User: The target is a thioesterase from a Gammaproteobacteria bacterium.

Target sequence: MKEKFPYPGNPVKVTPEMCDMNGHMNVADYARIFDDGSGELYNDMGFGQEYFKKGFSCFTLEMNIQYLEELLEGQTAFPYYRIIDINPKLIHYGGILLTNEGKLSATNEQMLVHIDMSKRKSSEMPEEMYNNLKLMCEEHNKSGGVDFDLRLKIKK

Starting nanobody, numbered sequentially along the chain: EVQLLESGGGLVQPGGSLRLSCAASGFPKYLRSMYWVRQAPGKGPEWVSTIGWSSSLIYYADSVKGRFTISRDNSKNTLYLQMNSLRAEDTAVYYCAKEIFEYRIQIGLYRGQGTLVTVSS

Predicted complex (target, then binder):
């Protein structure tokens, strides 16, 4: 499972503040964990300070989460990420959330759009940015597709 | 565990050249975006250069543009810094590094032990 997702996020311990009265982690905290843990992936995609200084960024258009196994107070959640697909404007990436025992607790997908910040509009990526993402996507796909049903799609 | 080992430092005259290497091991499947950072005696650390996961994204500090070239060989898990037209102010310990993140916030750099470059006549 995780061998198809080469970008680990920081493990997150499930605290009482993240849980309902039954000790079950709130659905919103899954989204927070997936969003918070993506730093290494975004950095390697090229969304760092130097790129932002050039006036470019990305925005999330859609997020999908599938909830498969509950997480309880005191457990630790382990997020992992990969690129799924790209085109000149869009990045589709996925994530998984594992338990200590390696059981799949949740899946994540996000659709990102590349943004020209001077216009606050979508834009095609510069050549060097697109080439980096293309190579990453090809490398991540060498292990095959993900083991869960995808709900988001980039139109070819 | 990830290990980074820098080499190639030494004593060189102004105007000279050196090539630094960084042997990386312990990465799960891919090298990450990588950095060269230097620290001169009595000064704080200074970012020198960044190379993306692929060689498509490369950035340099203004102080080294045109003189230094970062590169990588992913088949050998090795990062390089070619330093030309060296000046006395380039004297420093040079480190290869990767970023460490918590909650999408970069909190530091994981770096090797460094290699000393001394530029002196």
């Amino acid at each position: 499972m995780k061998e198809k997702f080469p970008y680990p996020g920081n493990p997150v311990k499930v605290t009482p503040e993240m849980c309902d009265m039954n000790g079950h982690m709130n659905v919103a905290d899954y989204a927070r964990i997936f969003d918070d843990g993506s730093g290494e992936l975004y950095n390697d995609m090229g969304f760092g300070q130097e790129y932002f200084k050039k006036g470019f960024s990305c925005f999330t258009l859609e997020m999908n989460i599938q909830y498969l196994e509950e997480l309880l107070e005191g457990q630790t959640a382990f997020p992992y990420y990969r690129i799924i697909d790209i085109n000149p404007k869009l990045i589709h990436y996925g994530g998984i959330l594992l338990t200590n025992e390696g059981k799949l607790s949740a899946t994540n997908e996000q659709m990102l759009v590349h943004i020209d910040m001077s216009k606050r509009k979508s834009s095609e990526m510069p050549e060097e940015m697109y080439n980096n993402l293309k190579l990453m996507c090809e490398e991540h796909n060498k292990s095959g597709g993900v083991d869960f049903d995808l709900r988001l799609k980039i139109k070819k | 565990e990830v290990q980074l080992l820098e080499s190639g430092g030494g004593l060189v005259q102004p105007g000279g050249s050196l090539r630094l290497s960084c042997a990386a091991s312990g990465f799960p499947k891919y090298l990450r975006s990588m950095y060269w950072v230097r620290q001169a005696p009595g000064k704080g650390p200074e970012w020198v250069s960044t190379i993306g996961w692929s060689s498509s994204l490369i950035y340099y500090a203004d102080s080294v543009k045109g003189r230094f070239t970062i590169s990588r060989d992913n088949s050998k898990n090795t990062l390089y810094l070619q330093m030309n037209s060296l000046r006395a102010e380039d004297t420093a310990v040079y480190y290869c590094a990767k970023e460490i993140f918590e909650y999408r916030i970069q909190i530091g750099l994981y770096r090797g032990q460094g290699t000393l470059v001394t530029v002196s006549s």

Model: Every structure and binding outcome here comes from prediction, not from measurement.

User: The first candidate puts R32M in the binder's CDR1. How does it fare?

Model: It is predicted to weaken binding sharply. In the starting design, our baseline, R32 forms a salt bridge with target E40, hydrogen bonds to the backbone of target P6, and rests against target Y7 and D44. Methionine is long but cannot supply those polar interactions, which may be why the candidate has no reliable pose.

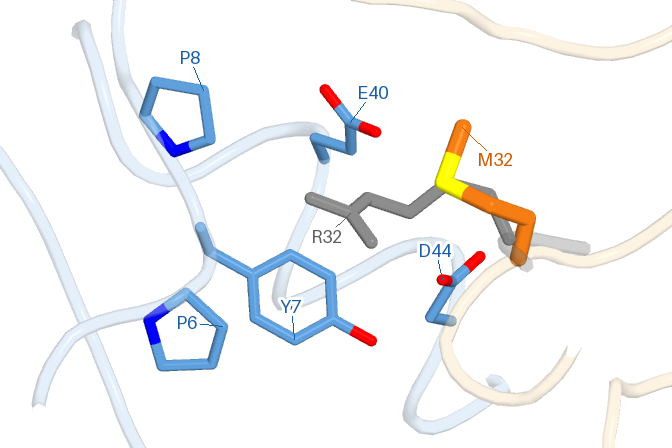
R32M is shown with the old side chain in gray, the new one in orange, and target P6, Y7, E40 and D44 in blue. Each close-up shows one of several predicted models, with close polar atoms joined by dashes; the discussion ignores those that don't recur across predictions.

User: What about S33Y, next door?

Model: That brings a large predicted loss. Binder S33 hydrogen bonds to target D44 through both its backbone and its side chain. With tyrosine, the binder's placement becomes uncertain, plausibly because a bulky ring cannot fit where a small hydroxyl sits so close to the target.

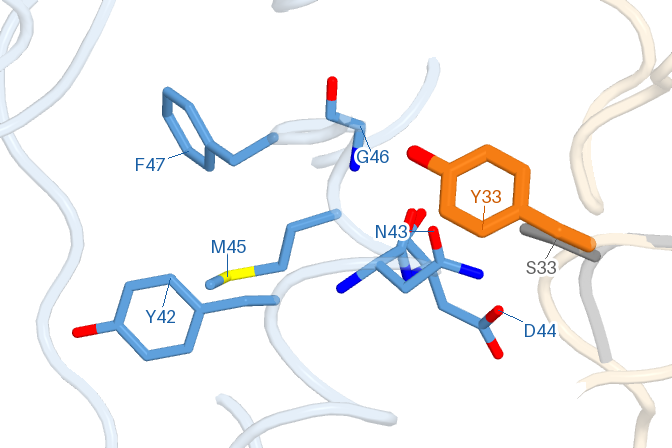
S33Y is laid onto the baseline's pose beside target N43, D44 and M45.

User: What does S54N do in CDR2?

Model: Predicted binding is essentially unchanged. S54 hydrogen bonds to target N132, whereas asparagine only grazes target L135. Binder W53 picks up a hydrogen bond to N132, which may compensate. The baseline keeps serine.

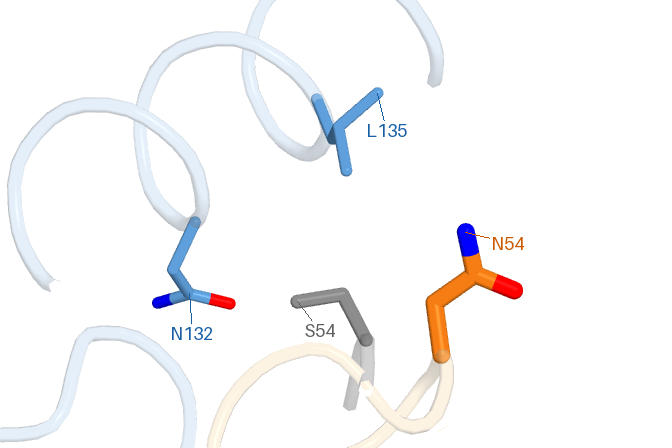
S54N appears with target N132 and L135.

User: And L57D, in the same loop?

Model: Binding is predicted to be much weaker. L57 lies against target E128, M129 and N132, while the aspartate candidate has no dependable pose. The substitution removes a hydrophobic side chain and would put a negative charge near target E128, and either could be responsible.

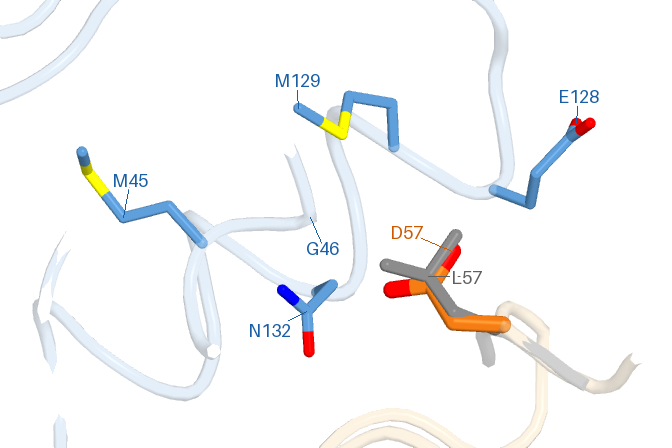
L57D is overlaid on the baseline's pose near target E128, M129 and N132.

User: How does W53Y, one aromatic for another, compare?

Model: It is a predicted loss. W53 spreads across target D44, L135, M136 and E139. Tyrosine's smaller ring probably covers the nonpolar leucine and methionine less well, though the modelled complex is too uncertain to show its contacts.

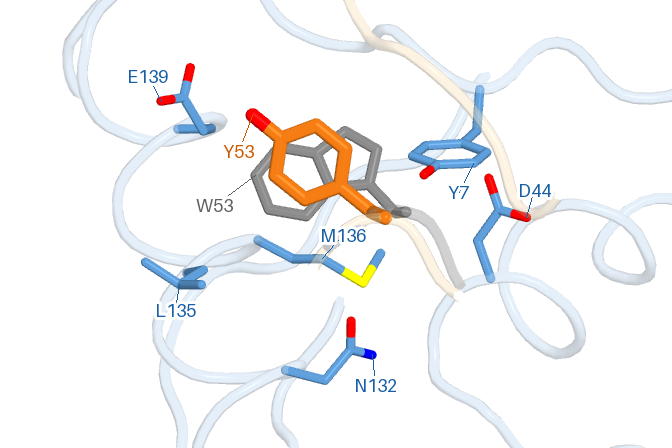
W53Y is drawn with target D44, L135, M136 and E139.

User: Moving to CDR3, what happens with R104Y?

Model: The predicted loss is large. R104 makes a salt bridge with target D35 and a backbone-to-backbone hydrogen bond with target D36, and it leans on both as well as on target Y42. The tyrosine candidate cannot be placed reliably, which suggests that this acidic patch favors a positive charge.

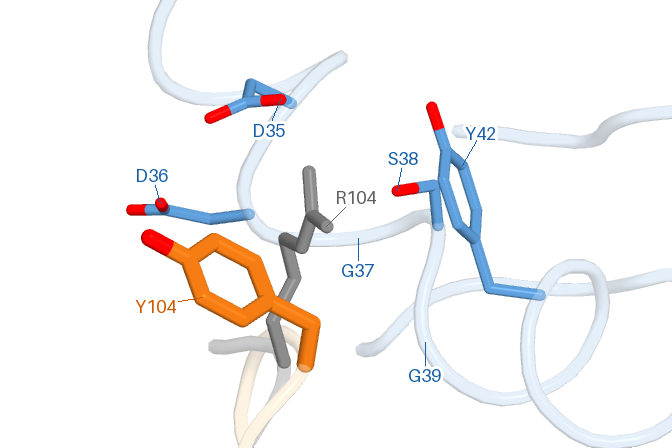
R104Y is shown among target D35, D36 and Y42.

User: And R104G at the same position?

Model: This too is predicted to weaken binding greatly, again without a trustworthy pose. Glycine has no side chain to pair with target D35 or meet target Y42. Since both a ring and the smallest residue fare poorly, losing arginine's charge and reach is a likelier explanation than crowding. The starting design remains the baseline.

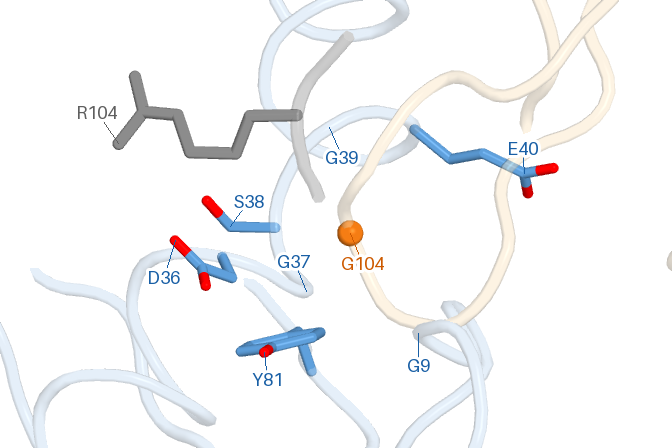
R104G is superimposed on the baseline's pose near target D36, S38 and G39.

User: Back in CDR2, how does S56I do?

Model: It is predicted to strengthen binding. S56 touches only target N132, whereas isoleucine lies along target E128, N131, N132 and L135. The branched hydrophobic side chain probably helps by covering more of this helix. S56I joins the baseline.

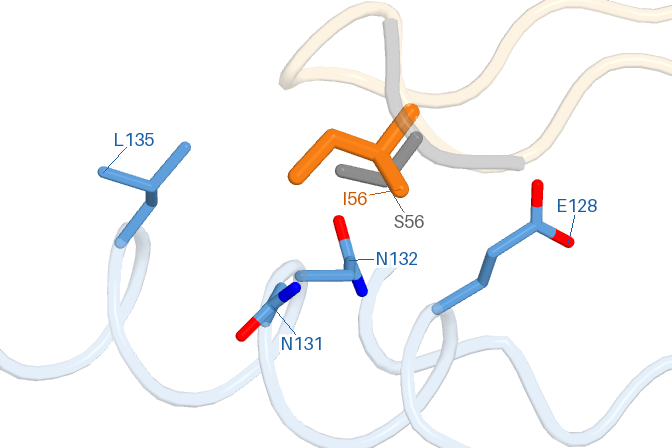
S56I appears beside target E128, N131, N132 and L135.

User: What is the effect of adding Y30D in CDR1?

Model: There is a steep predicted loss. Y30 nestles against target P6, E139 and H140, but aspartate holds no consistent contact. Losing the ring and bringing an acid near target E139 may both hurt. Farther away, binder R104 loses its packing against target D35 and D36 and its backbone hydrogen bond to D36, so the disturbance seems to spread. Y30 stays.

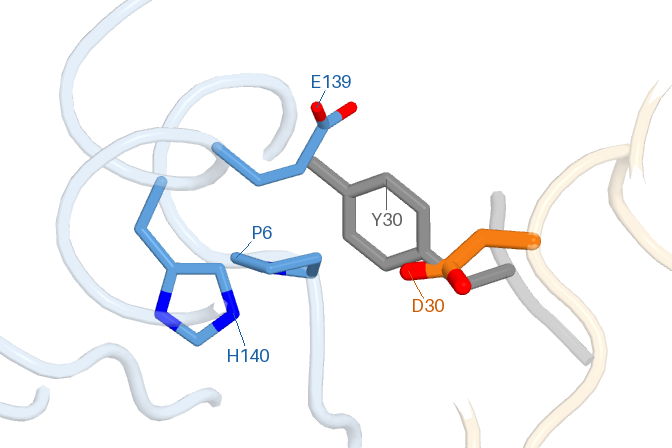
Y30D is drawn with target P6, E139 and H140.

User: What about Y103G in CDR3?

Model: That gives a predicted gain. Y103 rests on target D36, while glycine only brushes target D36 and G39, and binder R104 loses its backbone hydrogen bond to D36. These contacts do not explain the gain, although glycine might let the loop settle with less strain. The baseline is now S56I+Y103G.

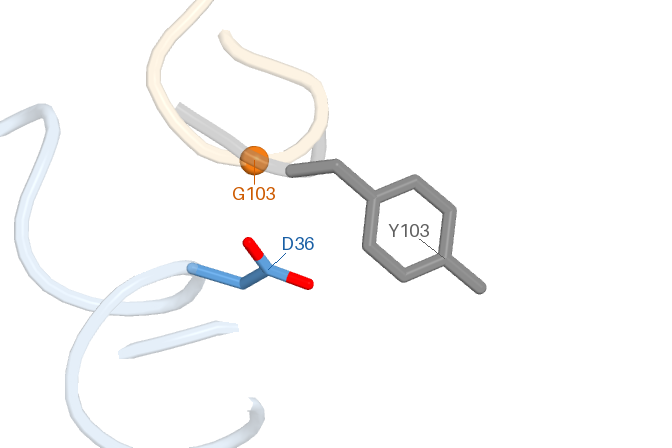
Y103G is shown next to target D36.

User: How does Y59W in CDR2 turn out?

Model: It is predicted to weaken binding. Either ring lies against target E50. Elsewhere, binder W47 gains contact with E50, binder W53 hydrogen bonds to target N132, and binder R104 recovers its backbone bond to target D36, while binder P28 loses touch with target P8. No clear cause emerges, and added contacts evidently do not guarantee a predicted gain. The baseline retains Y59.

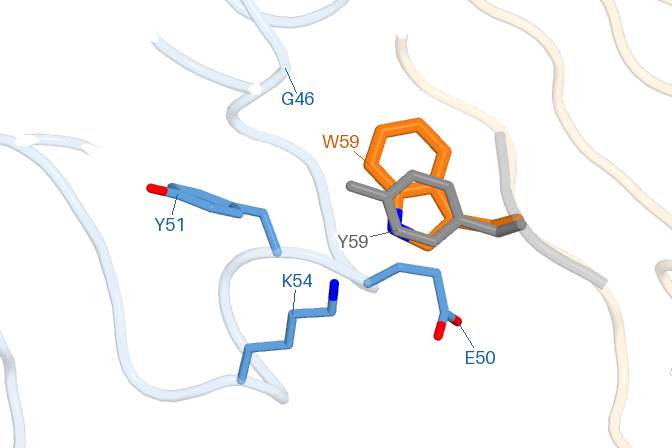
Y59W appears with target E50, Y51 and K54.

User: What does S33T do in CDR1?

Model: Binding is predicted to strengthen. Threonine keeps serine's backbone and side-chain hydrogen bonds to target D44. Unlike tyrosine, it holds a hydroxyl close to the backbone, and its extra methyl may steady that arrangement. Binder W47 also meets target E50, and binder W53 bonds to target N132, but both contacts appear with Y59W too, so they are a doubtful explanation. The baseline becomes S33T+S56I+Y103G.

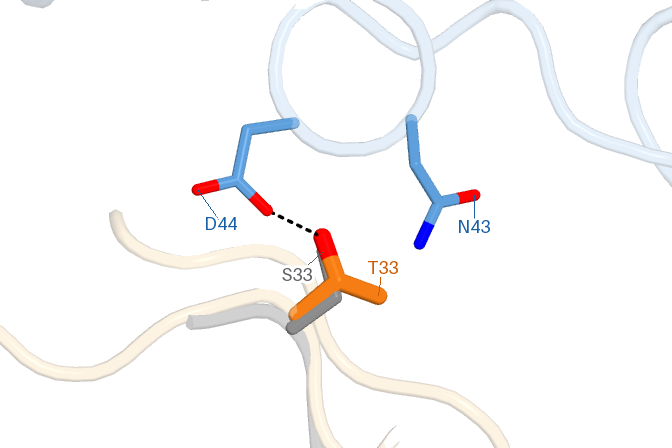
S33T is drawn beside target N43 and D44.

User: How does E99T in CDR3 compare with that baseline?

Model: It makes no appreciable difference to predicted binding. Glutamate and threonine each hydrogen bond to target N43, so that contact apparently needs neither the charge nor the length of glutamate. E99T is not carried forward.

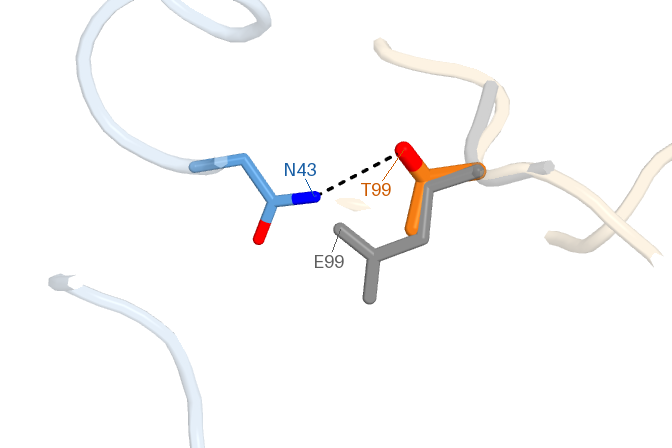
E99T is shown with target N43.

User: And E99G?

Model: The result is a predicted gain. Glycine gives up the hydrogen bond to target N43 and only skims target E40. Meanwhile, binder R32 settles against E40, binder S54 meets target L135, and binder R104 hydrogen bonds to target Q110, although binder W53 loses its contact with target D44 and its bond to target N132.

Threonine also removes the negative charge, without benefit, so extra room or flexibility is the more plausible cause. E99G enters the baseline.

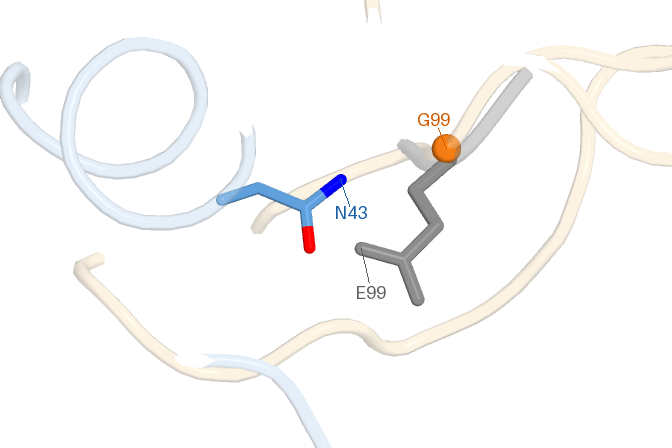
E99G appears alongside target N43.

User: What happens with R32K, which keeps the positive charge in CDR1?

Model: It is predicted to weaken binding. Lysine preserves the hydrogen bond to the backbone of target P6 and still touches target Y7, E40 and D44. However, it lacks arginine's salt bridge to E40, and binder K98 loses its own bridge to that residue. Taken with R32M, this suggests that the site needs the shape of arginine's guanidinium group as well as its charge. R32 stays.

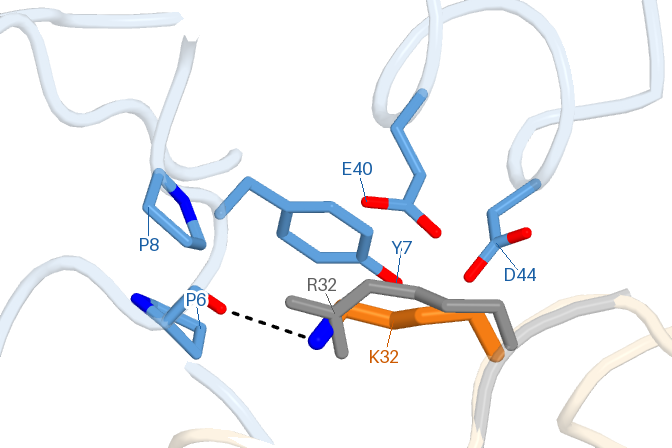
R32K is drawn with target P6, Y7, E40 and D44.

User: Which candidate ranks highest overall?

Model: S33T+S56I+E99G+Y103G does, with a large predicted gain over the starting design and a confidently modelled interface.

Its sequence is: EVQLLESGGGLVQPGGSLRLSCAASGFPKYLRTMYWVRQAPGKGPEWVSTIGWSSILIYYADSVKGRFTISRDNSKNTLYLQMNSLRAEDTAVYYCAKGIFEGRIQIGLYRGQGTLVTVSS

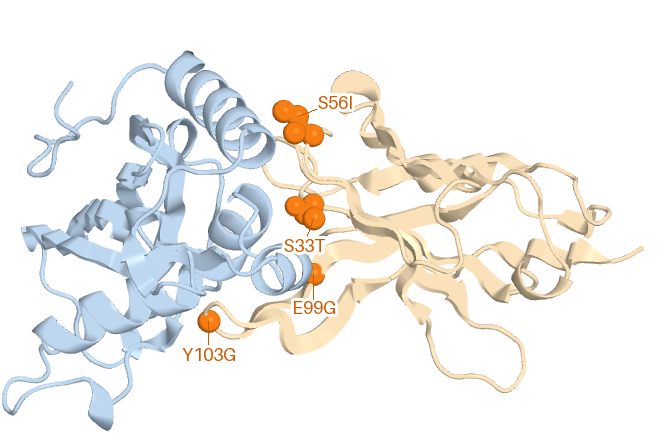
The whole final complex shows the target in pale blue and the binder in pale orange, with S33T+S56I+E99G+Y103G as orange spheres.

User: What does this target want from a binder?

Model: The predictions favor positive side chains facing the target's acids. Binder R32 and K98 pair with target E40, while binder R104 pairs with target D35 and, in the final model, hydrogen bonds to target S38, Y42, Y93 and Q110. Binder position 33 suits a small hydroxyl residue, preferably threonine, bonded to target D44.

They also favor broad, largely nonpolar cover for the target's helical surface from E128 to H140, supplied by binder Y30, W53, I56 and L57. In CDR3, glycine ranks best among the residues tried at 99 and 103, on either side of binder F101, which lies against target G39, E40 and N43. Binder position 54 accepts serine or asparagine.

The substitutions to avoid, by these predictions, are replacing the arginine at 32 or 104, putting aspartate at 30 or 57, adding a bulky ring at 33, shrinking the ring at 53, and enlarging the one at 59.